A binder at this site faces a mixed chemical problem: it has to cover exposed methionine, valine and phenylalanine side chains while accommodating the lysines, arginine and polar groups around them. The surface is largely helical and belongs to an AraC family transcriptional regulator from Paenibacillus macquariensis. The binder is a nanobody of 124 residues. Every structure here is predicted, and every statement about binding is inferred from those predictions, with nothing measured.

Target sequence: TFANQDSNLVLQLLQEMDQQAGQMNRVVAIAQEFIMEHYNEDSTLGKVSGIVHLSEGYFSTLFSNAVGETFKEFVTKVRMKKAMESMKKEPYLKIYEIAERTGYASTEHFSRVFKKATGVSPNQFMRSVSK

Starting nanobody: QVQLVESGGGLVQAGGSLRLSCAASGRTSSIATMGWFRQAPGKEREFVAAILLKVGFTYYADSVKGRFTISRDNAKNTVYLQMNSLKPEDTAVYYCAAEEPTDDDDDDEPYEYWGQGTQVTVSS

Co-folded model of the target and the binder:
Amino acid sequence: TFANQDSNLVLQLLQEMDQQAGQMNRVVAIAQEFIMEHYNEDSTLGKVSGIVHLSEGYFSTLFSNAVGETFKEFVTKVRMKKAMESMKKEPYLKIYEIAERTGYASTEHFSRVFKKATGVSPNQFMRSVSK
Amino acid sequence: QVQLVESGGGLVQAGGSLRLSCAASGRTSSIATMGWFRQAPGKEREFVAAILLKVGFTYYADSVKGRFTISRDNAKNTVYLQMNSLKPEDTAVYYCAAEEPTDDDDDDEPYEYWGQGTQVTVSS
Repeated sequence: TFANQDSNLVLQLLQEMDQQAGQMNRVVAIAQEFIMEHYNEDSTLGKVSGIVHLSEGYFSTLFSNAVGETFKEFVTKVRMKKAMESMKKEPYLKIYEIAERTGYASTEHFSRVFKKATGVSPNQFMRSVSK
Repeated sequence: QVQLVESGGGLVQAGGSLRLSCAASGRTSSIATMGWFRQAPGKEREFVAAILLKVGFTYYADSVKGRFTISRDNAKNTVYLQMNSLKPEDTAVYYCAAEEPTDDDDDDEPYEYWGQGTQVTVSS
């Protein structure tokens, strides 16, 4: 009857929606994995959107909706986490070396971003973790 | 002005656990880092653990790594120190401390704000 046909159609639609959701989850997971390996490079958004065969604009919207923050915000967070881990593991490194390793050509730019993200300057953090 | 109040100290047998709390009040939005220090009788105060409040990054003294965990609840302006596998050597007065950010390259002064301390005694 109509009830049986409607139920079957609804199940088909739910299955198709689940497959699409799974594919979008994979796109986001690929992007996050790429960022974890390439966070220190230029043009990361362009590279990832190219890998998943999406326009930069569409990919940016997809990513921010799925992750809850923009692509740039996520990359910055990864860079700052890697910077803090490097400072803790290798307290003898100079700030410019850490900036370079995390994708910043300017130590001044790195320090500004680091303080905004963590609440302390790189020098203050480095002294704290060396104790 | 920031005020820090510790709680949770007490007497515990070796191998046991305690959780310390430090509640911050006053101008707490200016605090970047909170931490724990301890001082045993006749010894100098020593660093135990700290956490950057904005991002939750933690670091520890070697003597407590793997046994102690510092954590935060920013909504309550409170940090915690979970102390597991306690040893008699952990017996001390434990102090909460807090530090504001500084941009001064030559500013090496440690934490500006301190609690009154809470006693932890670990019996064998």

Numbering runs sequentially along each chain and follows no antibody scheme. In the starting model, the binder's CDR2 loop lays L52, V55 and F57 over a patch formed by target M84, T118 and F125. Its acidic CDR3 loop meets target K115, N123, Q124 and R127. Each trial makes replacements in the parent sequence, meaning the best design so far, and is judged against it.

In the first trial, F57I/E100R produces looser predicted binding than the parent sequence. Binder F57 originally rests against target M84, E85 and F125, while E100 hydrogen-bonds through its backbone to target Q124. The variant cannot be placed reliably, so its new contacts are unknown. Isoleucine may cover the patch less well than a flat ring, and arginine may be unwelcome near a basic surface, but the two effects cannot be separated.

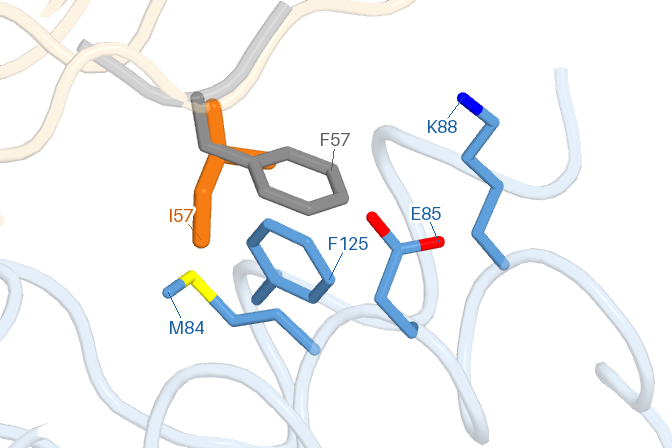
F57I overlaid on the earlier pose, with the old side chain gray, the new one orange, and target M84, E85, K88 and F125 blue. In every panel, a dashed line is a polar contact in that particular model; some don't hold up in repeat predictions, and the text doesn't count them.

Given K54V/D107E, binding is expected to diminish. In the parent sequence, K54 hydrogen-bonds to the backbone of target K116 and lies against target T118, and D107 has a backbone hydrogen bond with target R127. No dependable complex emerges for the variant. Valine has neither lysine's reach nor its donor group, which is a plausible cost, although the longer acid at 107 could also matter.

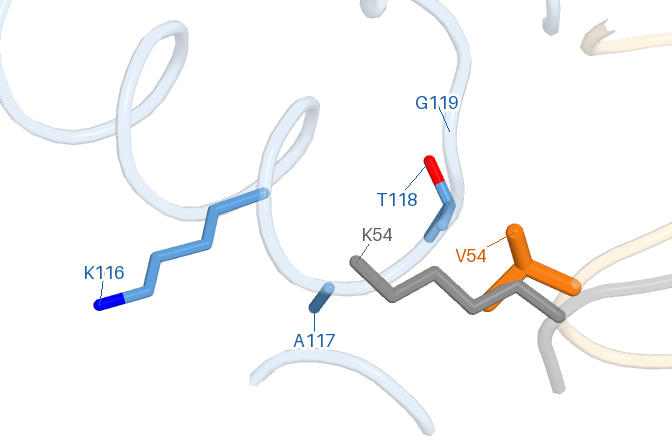
K54V beside target K116, A117, T118 and G119.

Against the parent sequence, F57K/E99N ranks lower for predicted binding. Lysine puts a charge where the binder's ring covered target M84 and F125, and any attraction to target E85 apparently fails to rescue the pair. Asparagine is shorter than E99 and may not reach its hydrogen-bond partner, target Q124. Both readings are tentative because the variant's position is uncertain.

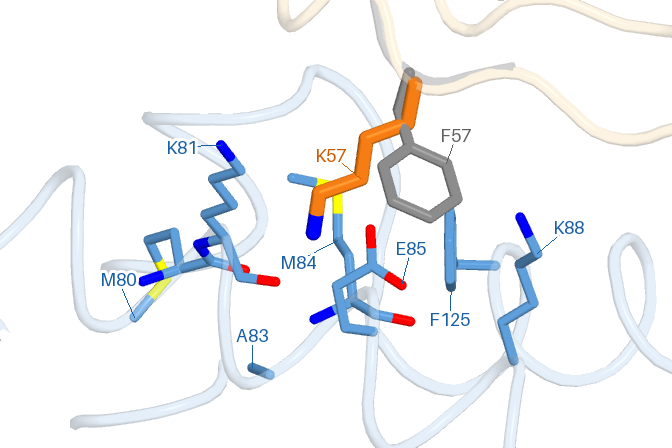
F57K on the earlier pose, among target residues including M84, E85, K88 and F125.

L52H/D108E loosens modelled binding. Binder L52 sits against target T118 and F125, and D108 forms a salt bridge with target R127; neither contact can be assessed in the poorly defined variant. Histidine brings polar nitrogens into a largely nonpolar contact, whereas glutamate keeps the charge but shifts it outward. The first looks more disruptive, though either could be responsible.

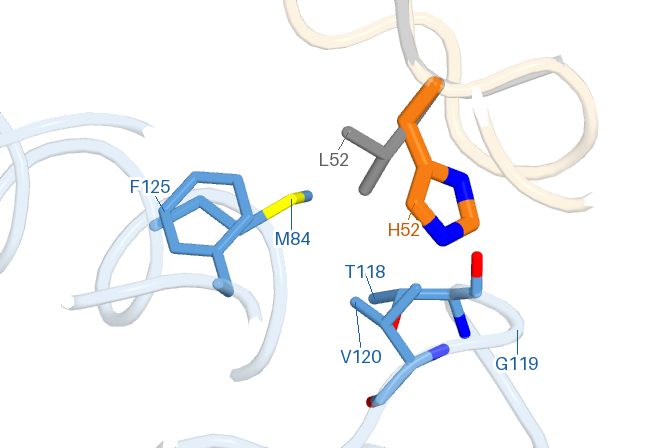
L52H on the earlier pose, near target M84, T118, V120 and F125.

With E100H/P110G, the model expects improved binding. Binder H100 keeps the backbone hydrogen bond to target Q124, an interaction that needs no particular side chain. P110 only grazed target K131, and G110 has no lasting contact, while binder D105 loses its backbone hydrogen bond with target R127. These contacts do not explain the gain, though glycine might let CDR3 settle differently. Both replacements enter the parent sequence.

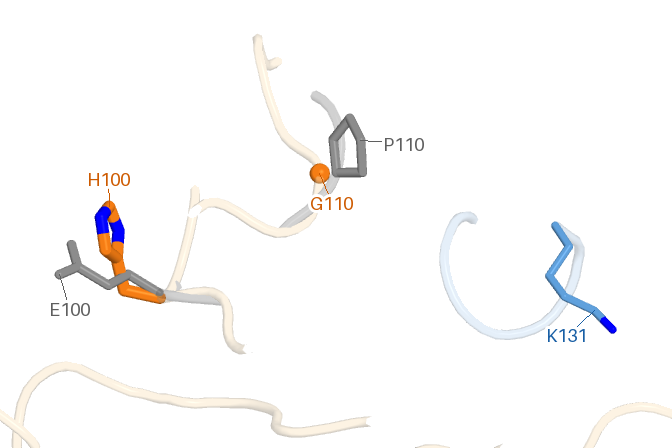
E100H/P110G, shown with target K131.

Compared with this new parent sequence, E99Q/D107W ranks far lower for predicted binding. Binder E99 was hydrogen-bonded to target Q124, while D107 no longer had a stable partner. Glutamine can still hydrogen-bond, but the pair removes negative charge near a basic surface and adds a bulky ring to the loop. Either might explain why the variant finds no convincing placement.

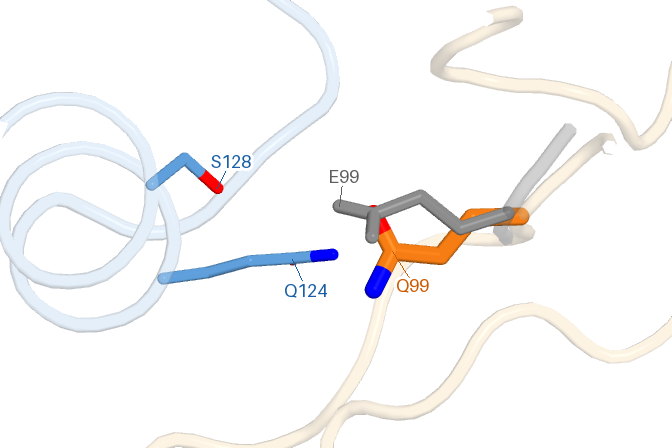
E99Q near target Q124 and S128.

F57A/D103P produces much looser computed binding. In the parent sequence, F57 contacts target M84, K88 and F125, and D103 has no persistent contact. Alanine would leave most of that patch uncovered, and proline restricts the CDR3 backbone. With no trustworthy structure for the variant, the loss cannot be divided between them.

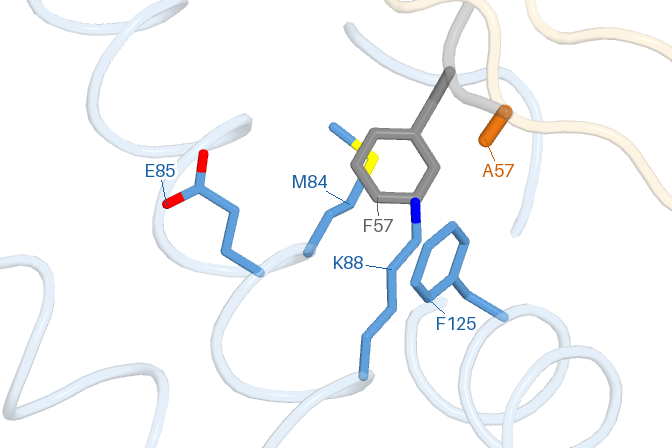
F57A facing target M84, E85, K88 and F125.

Given P101A alone, expected binding is essentially unaltered. Binder P101 brushes target K115, G119 and Q124, and alanine still lightly touches the latter two. The proline ring therefore seems to contribute little in this setting. The replacement is not carried forward.

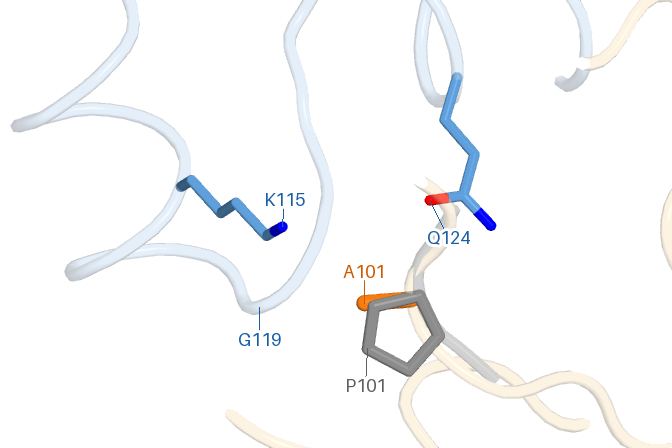
P101A alongside target K115, G119 and Q124.

The D103F variant ranks far below the parent sequence for predicted binding. Binder D103 has no steady contact to lose, and the variant has no reliable placement, so the contacts offer no explanation. Exchanging a small acid for an aromatic ring may alter the loop's preferred shape, at least in this sequence background.

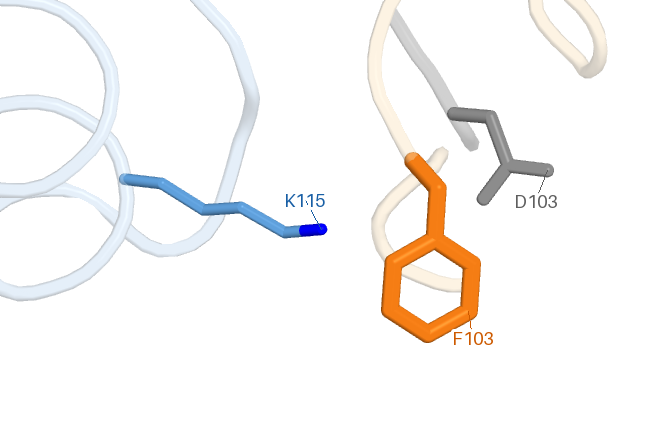
D103F, shown with target K115.

P101A/D104S gives much looser modelled binding. Besides the light contacts of P101, the parent sequence has a hydrogen bond from D104 to target S121, and the variant's interface is unresolved. Since P101A alone changed little, suspicion falls on D104S or on the combination. Serine may be unable to stand in for aspartate while that bond is in use.

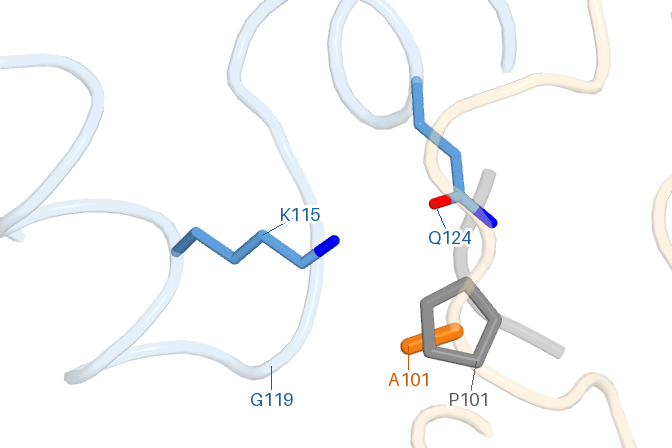
P101A, from the P101A/D104S pair, with target K115, G119 and Q124.

For F57W/E109Q, the model expects greatly diminished binding. Binder F57 lies against target M84, K88 and F125, and E109 forms a salt bridge with target R127 in this parent sequence. Tryptophan is aromatic but may be too broad for the space, and neutral glutamine cannot form a salt bridge. The predicted complex is too uncertain to distinguish these costs.

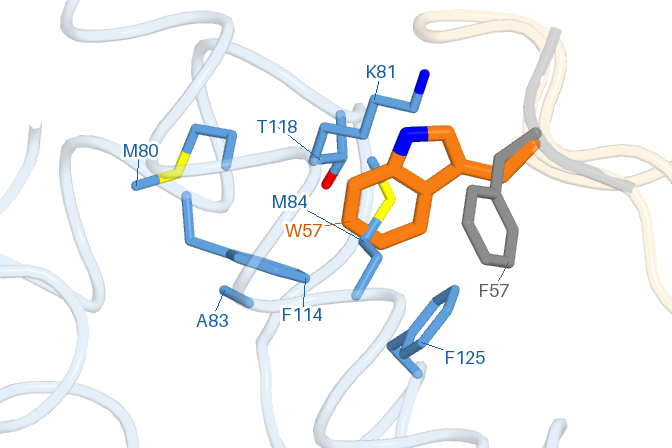
F57W on the earlier pose, among target residues including M80, M84, F114 and F125.

On its own, F57M ranks far lower for predicted binding. This trial isolates the binder position facing target M84, K88 and F125. Methionine is hydrophobic and of similar size to phenylalanine, yet the nanobody no longer takes up a well-defined position. The inference is that hydrophobicity alone is insufficient, and that the patch prefers a rigid, flat ring.

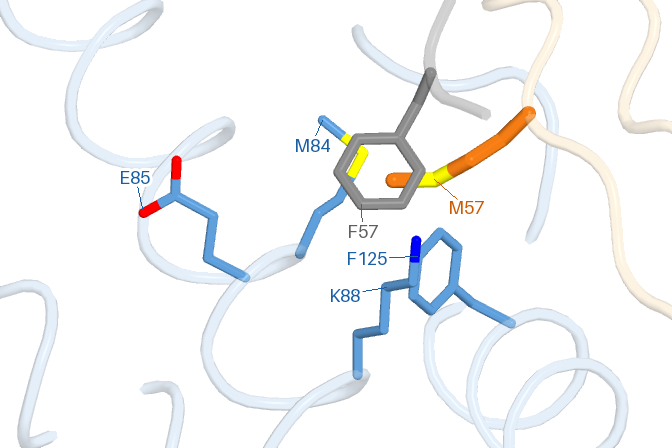
F57M against target M84, E85, K88 and F125.

T33I/D103F produces tighter predicted binding than the parent sequence. In CDR1, T33 scarcely reached target V120, whereas I33 packs against it. Binder L52 now meets that valine too, and Y59 gains a hydrogen bond to target S128. F103, like the aspartate before it, has no steady contact.

Because D103F alone fared badly in the same parent sequence, the recovery can be traced to T33I. Isoleucine keeps threonine's branched shape while exchanging its hydroxyl for a larger nonpolar group, which probably extends the hydrophobic contact over target V120. Whether F103 now helps is unknown. Both replacements are carried forward.

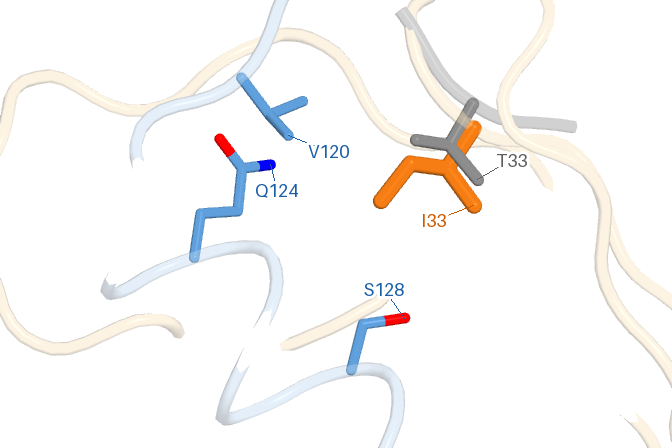
T33I near target V120, Q124 and S128.

Given F57Y/T102F, binding is expected to fall sharply. Binder F57 covers target M84, E85, K88 and F125, while T102 nestles against target Q124 with both backbone and side-chain hydrogen bonds. The pair adds a hydroxyl that may be hard to bury at 57 and removes a bonded one at 102. Either could hurt, and the variant yields no credible interface to inspect.

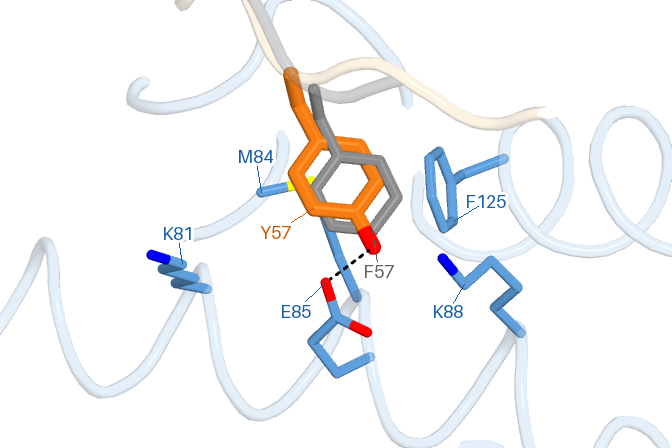
F57Y with target K81, M84, E85, K88 and F125.

Set against the parent sequence, K54Q/E99H ranks far lower for computed binding. Binder K54 hydrogen-bonds to the backbone of target K116 and leans on target A117 and T118, while E99 bonds to target Q124. Lysine may suit the exposed carbonyls at this helix end better than a neutral amide does, and histidine lacks glutamate's negative charge. The new contacts cannot be assigned with confidence.

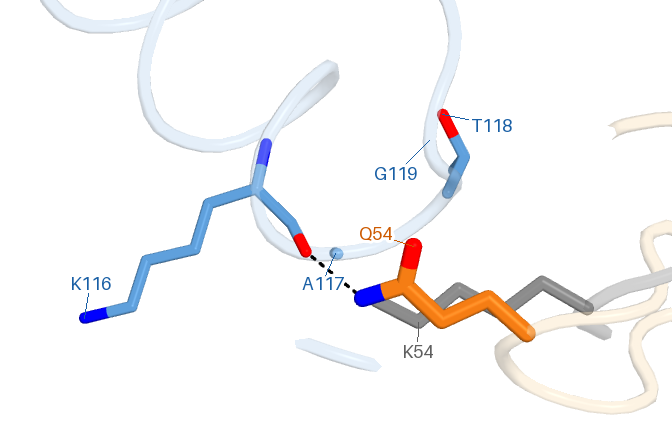
K54Q beside target K116, A117, T118 and G119.

D104S alone tightens predicted binding. Neither the old nor the new residue holds a steady target contact, but elsewhere binder E99 gains a salt bridge with target R127, and D108 stops packing against that arginine while remaining paired with its charge. The effect thus seems indirect, through a rearrangement of CDR3. When this replacement was tried with P101A, D104 was bonded to target S121; here there is no such bond to lose, which may account for the difference. S104 joins the parent sequence.

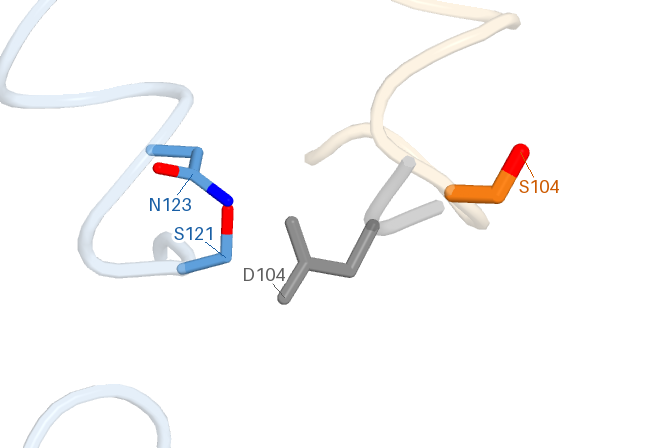
D104S near target S121 and N123.

With Y59F/D105V, the model expects much weaker binding. Binder Y59 hydrogen-bonds to target S128 and rests on both it and V129, while D105 lies against target N123 and hydrogen-bonds to it. Each replacement removes the side-chain oxygen needed for such a bond. That is a likely cost, although the variant's orientation is unclear and neither change is tested alone.

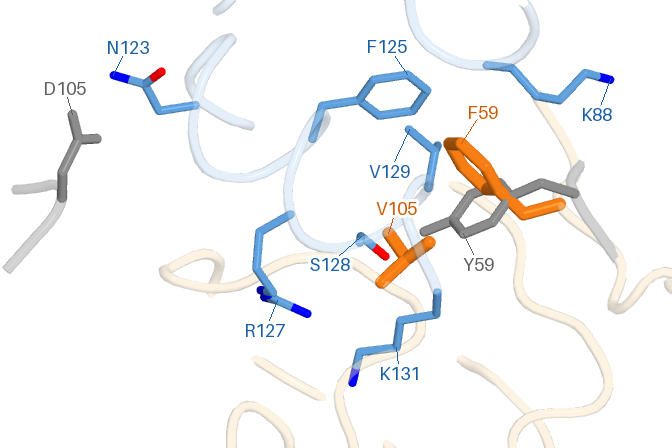
Y59F/D105V on the earlier pose, with target residues including N123, R127, S128 and V129.

The A32P/F57V variant ranks far lower for predicted binding than the parent sequence. Binder A32 only skims target G119 and V120, but proline there could distort the backbone next to I33. Valine is probably too small to replace F57 across target M84, E85, K88 and F125. No secure placement is available to check either idea.

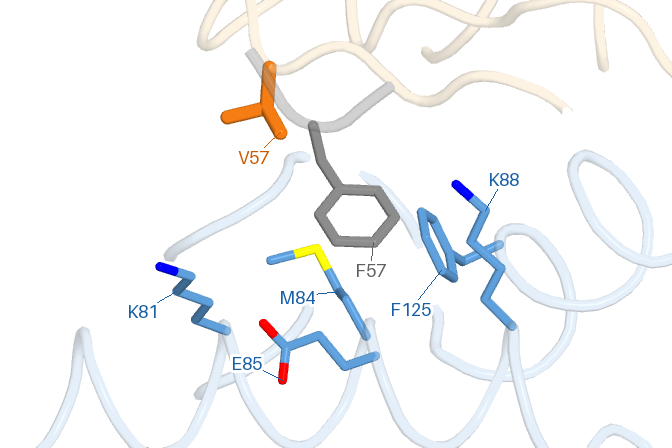
F57V facing target K81, M84, E85, K88 and F125.

The best design overall carries T33I/E100H/D103F/D104S/P110G. It ranks far above the starting nanobody for predicted binding, and its interface is modelled with moderate confidence.

Final sequence: QVQLVESGGGLVQAGGSLRLSCAASGRTSSIAIMGWFRQAPGKEREFVAAILLKVGFTYYADSVKGRFTISRDNAKNTVYLQMNSLKPEDTAVYYCAAEHPTFSDDDDEGYEYWGQGTQVTVSS

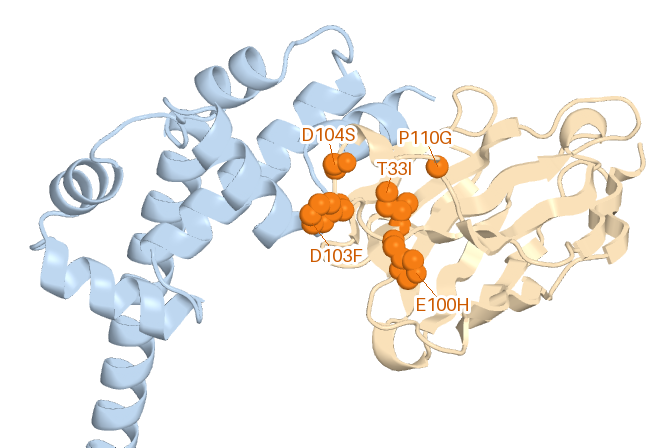
The whole final complex, with the target pale blue, the binder pale orange, and side chains that differ from the start as orange spheres.

The predictions favor a closely fitted hydrophobic core, with binder I33 on target V120, L52 across target T118, V120 and F125, V55 on target M84, and F57 over target M84 and F125. The evidence is strongest for isoleucine at 33 and phenylalanine at 57. Every variant that replaces F57 ranks lower, although only methionine is tested alone. At the edge, framework residue F47 of the binder rests against target K131.

Around that core, the predictions favor specific polar partners: lysine at 54 for the backbone of target K116, tyrosine at 59 for target S128, glutamate at 99 and threonine at 102 for target Q124, aspartate at 105 for target N123, and acids at 99 and 108 for target R127. These preferences rest on modelled contacts and paired replacements, so they are less certain. The changes to avoid are those that reshape the ring at 57, bring polarity into the core, or strip bonded polar groups from its rim. Binder positions 103 and 104 need to be judged in context, since the same replacement can accompany a predicted loss in one sequence and a predicted gain in another.